Mutating a minibinder against a Flavobacterium porin family protein

The target is a porin family protein from Flavobacterium, or possibly one domain of it: MRKALFLGLFIMFSIATVQAQKFNWGLKAGLNVSSLTGDIENTKSLAGFNAGLFSEIKVLKLLAIQPEVVYSTQGTAFDDFEGHSVESLKLDYINVPVLAKLYIFNLVYLEAGPQMGFLMNAKQGSADVKDTIEDTDLAIAAGLGVSFADKFRANGRVNFGTTDIDKSEDADVKSMTIQIGAAYIF

The starting minibinder is: SEEDEKEAEEILSAFIKDAAEAFKLIQSDDPDDLKKAAKLIKSAGKLVKKAEKLHKRAPSLDTPELHFFLMSVHFIAIAAYIAKIIELNQ

In silico complex, binder last:
């Protein structure tokens, strides 16, 4: 079943590309502010970054589909606990969002879609904790942006994790990442 | 289980059918076709929820890829419907 679903997505994107009114591709980069929520205490925001590639497939006058492949540094910081410093949990992902984009007046767009995240690295302080974190993180992305100078975009996005990323059965912990960035279309 | 795998395949098949028909109807300028498309998109959303319940009942089925596929198509269908409604009201 897994291979069939990925093949289905590939076929659907291939058909959309052939039928597209306009095809664009480009680079994006931005800043992350991330945290973890749920059965986790004393968290605070962790600064990070993202950078990657995207395709913008305009399929209707106001509608584009935008798959992306983005390296993203995420996780959470912690407040001190009972006089002890707690090291930040740093989670590096390759994120693959698929965004439906609605353009308003050819300048402003709204976007929403799912994101599959693939865990590349997980550290708390100097300790490698990758084996305690789920390999994938399914999230819902929503955001907005503005086109300027025809080839540039500025974008704000929030990613709401829906996966319990802690492999421990005793906790339900989900990611949340706010992203602000820019994009250049070739 | 074999029964759960069959249910997963039935959900996927019904979802693809509803989504494909909705995308076809969205291309029409007929308001009645657009009303039918909205109903099919709503039905597709119920199938996404049904797949979510199946995952909870049968966690041995790895369905994050299924959820990603269903959600991708469902968001696109909603956005396409909205884009078409805006276009026709201009």
């Amino acid at each position: 079943m897994r291979k069939a679903l990925f093949l289905g997505l590939f076929i659907m994107f291939s058909i959309a590309t052939v039928q597209a009114q306009k095809f664009n591709w480009g680079l994006k980069a931005g800043l992350n502010v991330s945290s973890l929520t749920g059965d986790i205490e004393n968290t605070k925001s962790l600064a990070g970054f993202n950078a990657g590639l995207f395709s913008e497939i305009k399929v209707l006058k106001l509608l584009a589909i935008q798959p992306e492949v983005v390296y993203s540094t995420q996780g959470t910081a912690f407040d001190d606990f009972e006089g002890h410093s707690v090291e930040s949990l740093k989670l590096d992902y390759i994120n693959v969002p698929v965004l439906a984009k609605l353009y308003i007046f050819n300048l402003v767009y709204l976007e929403a879609g799912p994101q599959m995240g693939f865990l590349m690295n997980a550290k708390q302080g100097s300790a490698d904790v990758k084996d305690t974190i789920e390999d994938t993180d399914l999230a819902i992305a929503a955001g907005l942006g503005v086109s300027f100078a025809d080839k540039f975009r500025a974008n704000g996005r929030v990613n709401f994790g829906t996966t319990d990323i802690d492999k421990s059965e005793d906790a339900d912990v989900k990611s949340m990442t706010i992203q602000i960035g820019a994009a250049y279309i070739f | 289980s074999e029964e759960d795998e069959k249910e997963a395949e039935e959900i996927l098949s019904a979802f693809i059918k509803d989504a494909a028909e909705a995308f076809k109807l969205i291309q029409s300028d007929d308001p009645d076709d657009l009303k039918k498309a909205a109903k099919l998109i709503k039905s597709a959303g119920k199938l996404v929820k049904k797949a979510e319940k199946l995952h909870k009942r049968a966690p041995s089925l790895d369905t994050p890829e299924l959820h990603f596929f269903l959600m991708s198509v469902h968001f696109i269908a909603i956005a396409a419907y909205i884009a078409k409604i805006i276009e026709l009201n201009q």

Nothing here has been measured experimentally, so the structures and binding outcomes are all computed predictions.

1. So, the L88K variant versus the starting design: it is predicted to bind far more weakly. Neither leucine nor lysine makes steady contact with the target from this position, near the end of binder helix 3. Even so, the pose shifts. Binder Pro64 moves onto target Met116, while binder Ala8, Asp62 and Glu65 lose, respectively, the contact with target Met1, the salt bridge to Arg2 and the contact with Phe6. The lysine may disturb the binder's own packing. The starting sequence remains the working design.

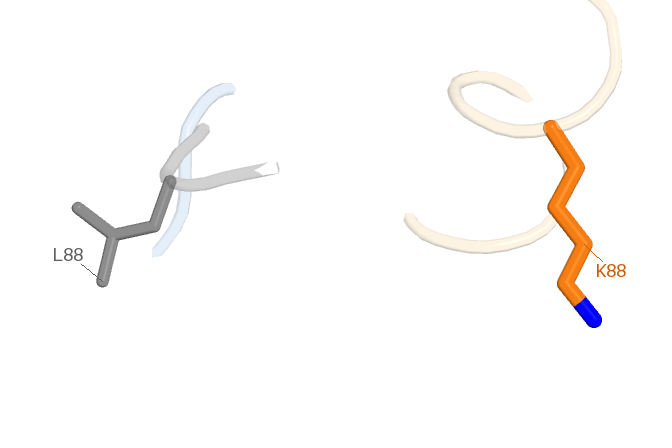
L88K, with the old binder laid onto the new pose, the old side chain gray and the new one orange; target residues, blue in close-ups, are too distant to appear here. Each close-up shows one of several predicted models, with close polar atoms joined by dashes; only those that persist from model to model count as bonds in the text.

2. The predicted effect of P64L on binding is favorable. Proline at this helix 3 position only grazes target Met116 and Leu138, whereas leucine settles against target Met116 and Thr136. A longer hydrophobic side chain probably reaches this strand surface better. Binder Asp62 also picks up target Met1, although binder Glu65 loosens from target Arg2 and Phe6, and binder Phe68 from target Leu9. P64L joins the working design.

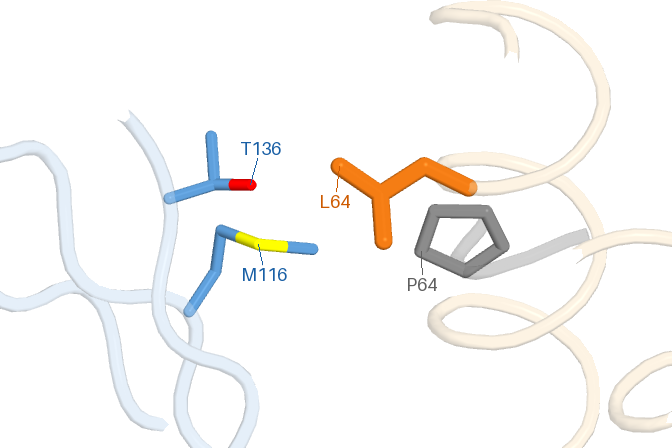
P64L beside target Met116 and Thr136.

3. Under F23L+L66Q, predicted binding to the target is far worse. In the working design, binder Phe23 on helix 1 has no steady target contact, and binder Leu66 on helix 3 only brushes target Leu5. The variant cannot be placed reliably on the target, so there are no new contacts to read. Either original residue might support the binder's fold, but the two effects can't be separated. Both mutations are dropped.

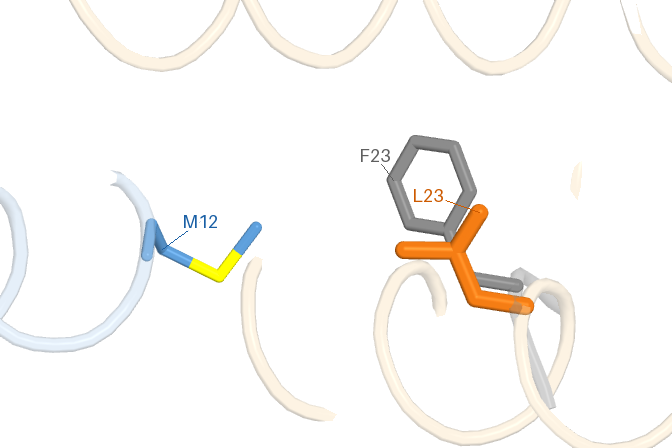
F23L near target Met12, with the variant laid onto the earlier design's pose.

4. With V73I in place, modelled binding is about the same as for the working design. The extra methylene on binder helix 3 turns a glancing contact with target Met12 into closer packing. The chemistry is compatible but brings no evident benefit, and the binder keeps Val73.

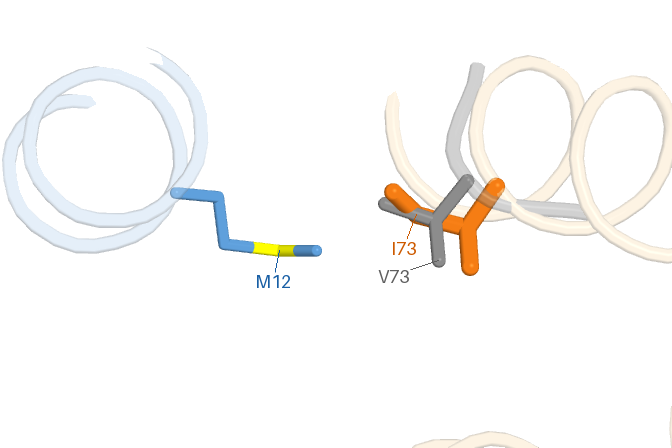
V73I next to target Met12.

5. Here's what E2H+A79G does to this binder: it raises predicted affinity. Binder position 2, on helix 1, has no lasting target contact as glutamate or histidine. On helix 3, Ala79 rests against target Leu102, while Gly79 only skims target Leu63 and Leu102. These contacts don't explain the gain, and neither mutation can take the credit alone. Both are carried forward.

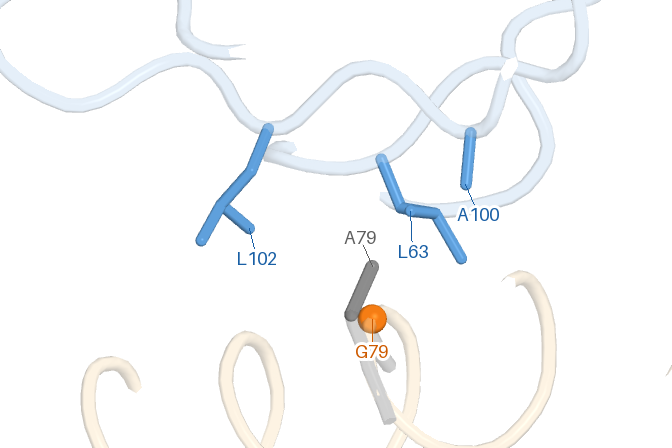
A79G with target Leu63, Ala100 and Leu102.

6. So, I16V+I76M versus the working design: the variant is expected to bind more weakly. On binder helix 1, valine gives up the faint contacts of Ile16 with target Ala4 and Gly8. On helix 3, Met76 keeps the isoleucine's contact with target Ile65 and adds target Met12, but binder Phe69 comes off target Leu5. A flexible methionine may fit less snugly than isoleucine, though the shorter valine could also matter. Neither is kept.

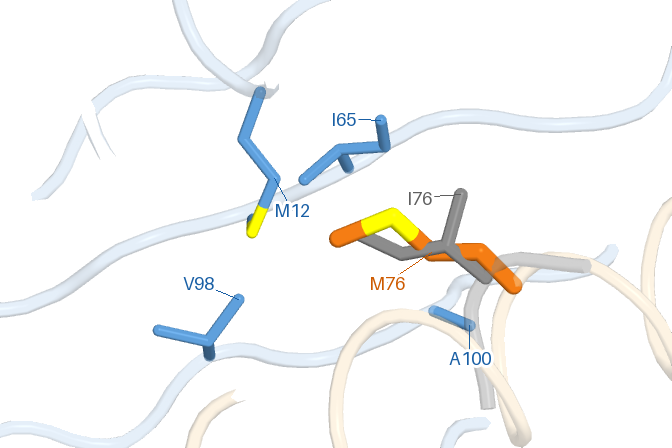
I76M among target Met12, Ile65, Val98 and Ala100.

7. The computed effect of I16Q+F75L on binding is detrimental. Binder Phe75, on helix 3, lies across target Ala112, Gly113 and Pro114, whereas leucine holds only Gly113. Those small residues probably form a shallow patch that a flat ring covers better. Binder Gln16 reaches target Leu7 and Ile11, putting a polar amide near greasy side chains, and binder Val73 loses target Met12. Either mutation could be responsible, and both are discarded.

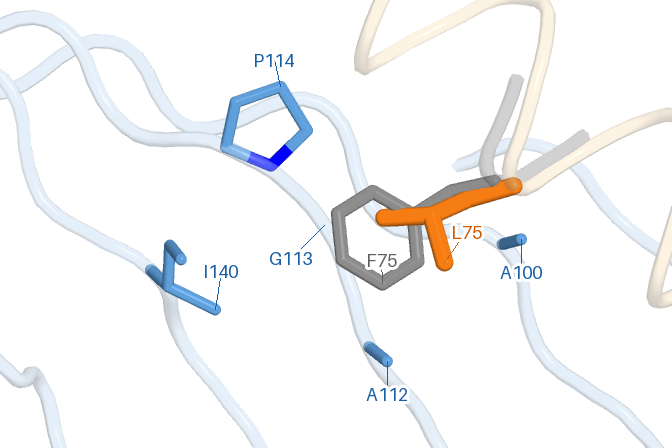
F75L with target Ala100, Ala112, Gly113, Pro114 and Ile140.

8. Under L64M+G79W, binding is predicted to be much worse. Binder Met64 keeps target Met116 and Thr136 but misses Leu138, which the leucine reaches in the working design. Binder Trp79 spreads over target Ala100, Lys101, Glu111 and Ala112. Elsewhere, binder Ile16 gains target Leu7 and Ile11, and binder Phe23 gains target Ile15, while binder Leu12, Val73 and Ile82 lose target Leu5, Met12 and Leu102, respectively. The bulky indole plausibly forces the binder to reseat, although it isn't tested alone. The working design stands.

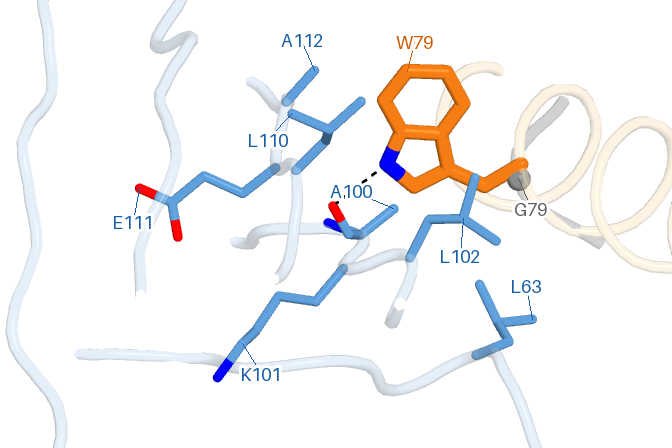
G79W with nearby target residues, including Ala100, Lys101, Leu102, Glu111 and Ala112.

9. With I16L in place, expected binding roughly matches that of the working design. The light contacts of binder Ile16 with target Ala4 and Gly8 disappear, as does the one between binder Asp62 and target Met1. They seem dispensable, which hints that the helix 3 mutations mattered more in variants 6 and 7. Ile16 stays in the binder.

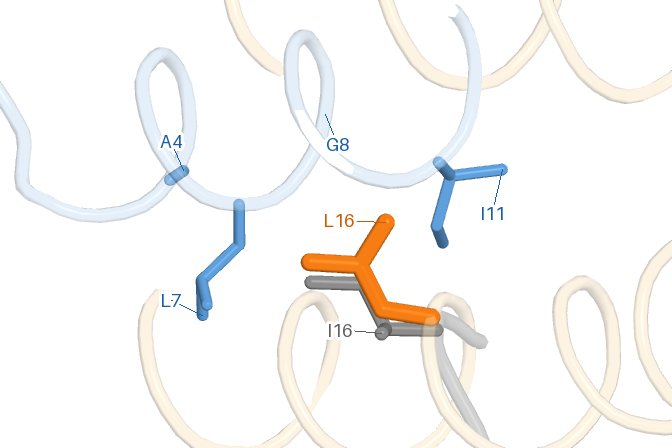
I16L near target Ala4, Leu7, Gly8 and Ile11.

10. Here's what E5W+F68E does: it sharply lowers predicted affinity. Binder Glu5, on helix 1, only grazes target Met1, but binder Phe68, on helix 3, nestles among target Val98, Pro114, Gln115, Met116 and Leu138. The variant has no dependable bound structure. Burying a carboxylate in that largely nonpolar site is the likelier problem, though the tryptophan may contribute. Neither mutation goes forward.

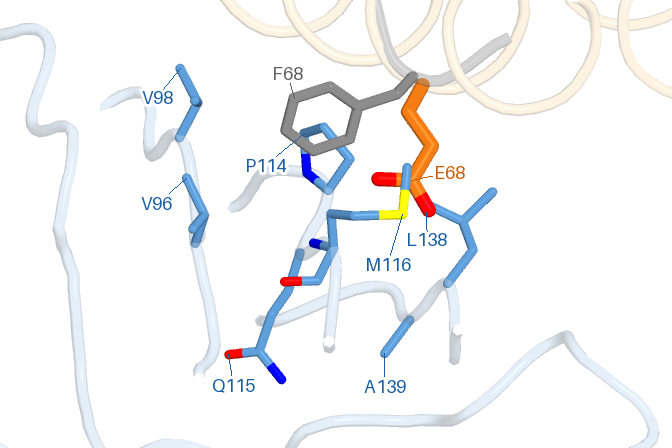
F68E near target Val98, Pro114, Gln115, Met116 and Leu138, with the variant laid onto the earlier design's pose.

11. So, the F68M variant versus the working design: its modelled binding is far weaker. Its placement on the target is also uncertain, so the methionine's contacts can't be described. Because this mutation stands alone and stays nonpolar, it suggests that hydrophobicity isn't enough at binder position 68. The site around target Pro114 and Met116 appears to need the breadth and rigidity of the ring, and the binder retains Phe68.

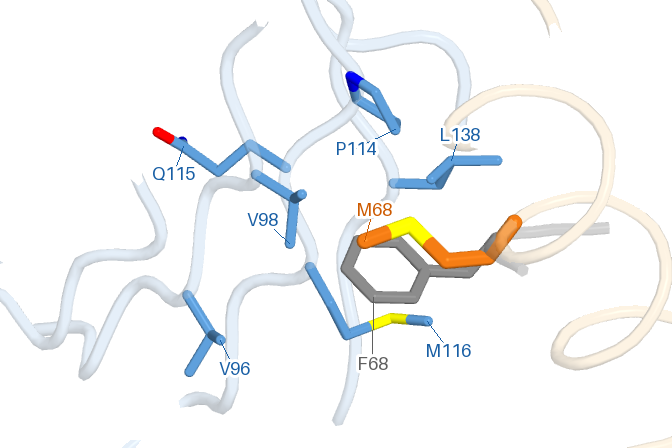
F68M among target Val96, Val98, Pro114, Gln115, Met116 and Leu138.

12. The effect of A19V+F75Y on predicted binding is neutral. Binder position 19, on helix 1, makes no steady target contact either way. Binder Tyr75 covers target Ala112, Gly113 and Pro114 just as phenylalanine does, although binder Phe69 loses target Leu5. Together with variant 7, this fits a preference for an aromatic ring at position 75, with room for a hydroxyl. The working design is unchanged.

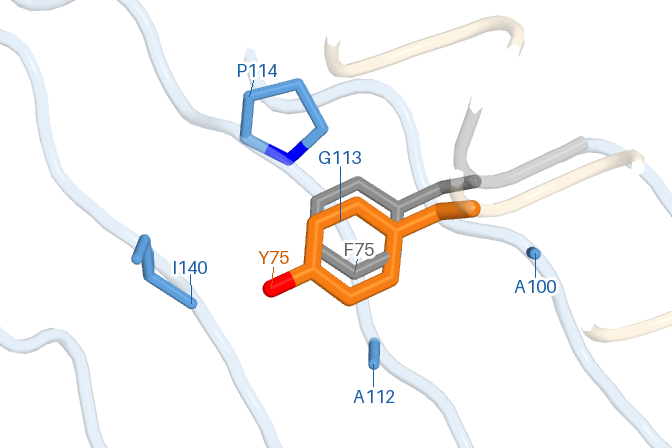
F75Y with target Ala100, Ala112, Gly113, Pro114 and Ile140.

13. Under L12E+E65F, computed binding to the target is better. On binder helix 1, Leu12 touches target Ala4 and Leu5, while Glu12 keeps Leu5 and forms a salt bridge with target Arg2. On helix 3, Glu65 only skims target Arg2 and Leu5, whereas Phe65 lies against target Met116 and Phe118. Binder Phe69 also gains target Phe6. The mutations may be complementary, one pairing with the arginine as the other extends the hydrophobic face, but their shares are unknown. Both enter the working design.

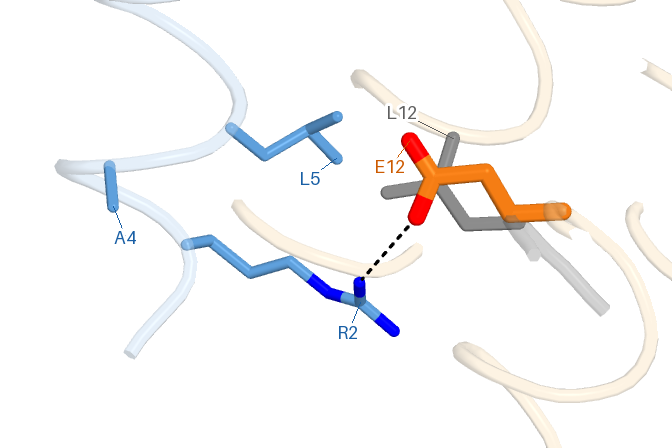
L12E beside target Arg2, Ala4 and Leu5.

14. With S72L+I86Y in place, predicted binding is far weaker than for the working design. Both helix 3 positions keep their partners: target Val98 and Pro114 for binder residue 72, and target Leu62 for residue 86. However, binder Phe68 loses target Val98 and binder Phe75 loses target Pro114, as though the larger leucine were crowding the rings out. Binder Met71 gains target Leu138, and binder Lys56 ends up near the similarly charged target Lys174. The tyrosine may share the blame, and both mutations are dropped.

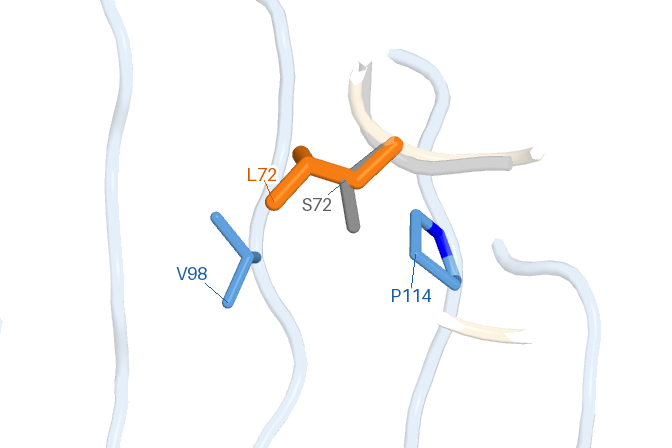
S72L next to target Val98 and Pro114.

15. Here's what F68M does now that the binder carries Glu12 and Phe65: it greatly lowers expected affinity. Binder Met68 touches target Pro114, Gln115, Met116 and Leu138 but misses the ring's contact with Val98. Binder Ser72 loses target Val98 too, and binder Phe69 leaves target Phe6. The added ring at position 65 apparently can't substitute for the one at 68, so Phe68 stays.

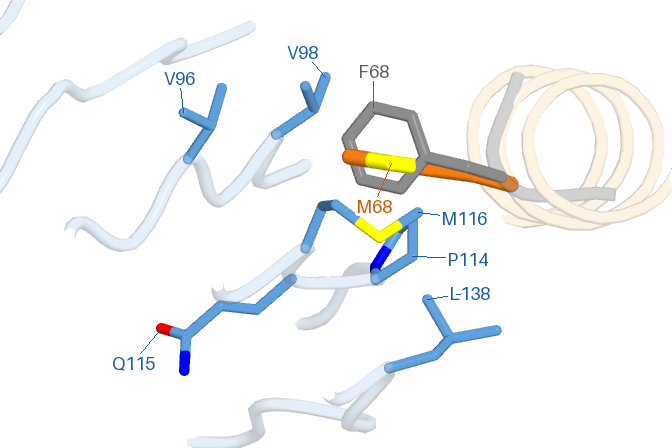
F68M with target Val96, Val98, Pro114, Gln115, Met116 and Leu138.

16. So, A8S+A83L versus the working design: the variant is predicted to bind much more weakly. On binder helix 1, serine loses the slight contact of Ala8 with target Arg2. On helix 3, Ala83 only brushes target Leu62 and Leu102, while Leu83 presses against target Leu60 and Leu62. Meanwhile, binder Ile86 loses target Leu62 and binder Phe68 loses target Leu138. The added bulk may unseat helix 3, or serine may destabilize helix 1. Neither mutation is kept.

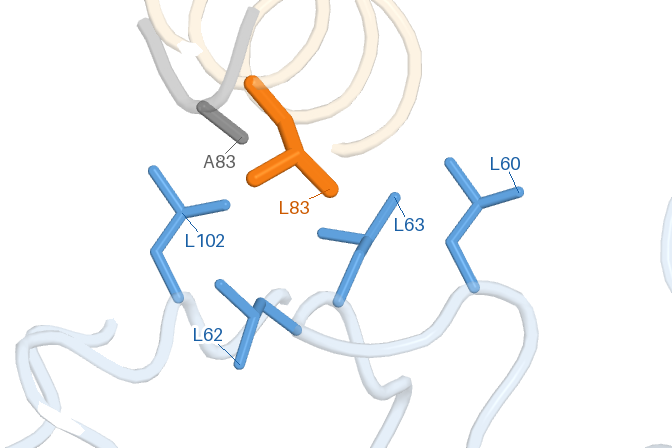
A83L among target Leu60, Leu62, Leu63 and Leu102.

The best design overall is variant 13, which carries E2H+L12E+P64L+E65F+A79G. It is predicted to bind far better than the starting design, and its interface is modelled with confidence.

Its sequence is: SHEDEKEAEEIESAFIKDAAEAFKLIQSDDPDDLKKAAKLIKSAGKLVKKAEKLHKRAPSLDTLFLHFFLMSVHFIAIGAYIAKIIELNQ

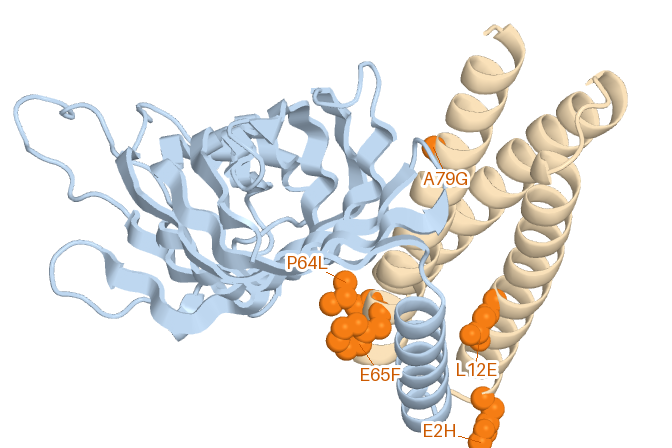
The whole final complex, with the target pale blue, the binder pale orange and the side chains that differ from the start shown as orange spheres.

What the predictions favor against this target is a mostly hydrophobic helix 3 laid along the target's strands. The clearest requirement is binder Phe68, seated among target Val98, Pro114, Gln115, Met116 and Leu138, where even methionine costs a great deal. Leucine is favored over proline at binder position 64, against target Met116 and Thr136, and either phenylalanine or tyrosine appears to suit position 75, over target Ala112 to Pro114. Binder Phe65 on target Met116 and Phe118 is favored in combination with binder Glu12, which pairs with target Arg2. Binder Phe69 covers target Phe6 and Leu9, and binder Met71, Ile76, Ile82 and Ile86 continue the nonpolar face onto target Ile140, Ile65, Leu102 and Leu62, respectively.

The predictions also favor keeping binder positions 72, 79 and 83 small, as serine, glycine and alanine, although each bulky replacement there comes with a second mutation. Avoid gaining a contact at the expense of those the neighbors already make. Finally, be wary of replacing hydrophobic binder residues with little or no target contact, since changing Leu88 alone, or Phe23 and Leu66 together, sharply weakens predicted binding.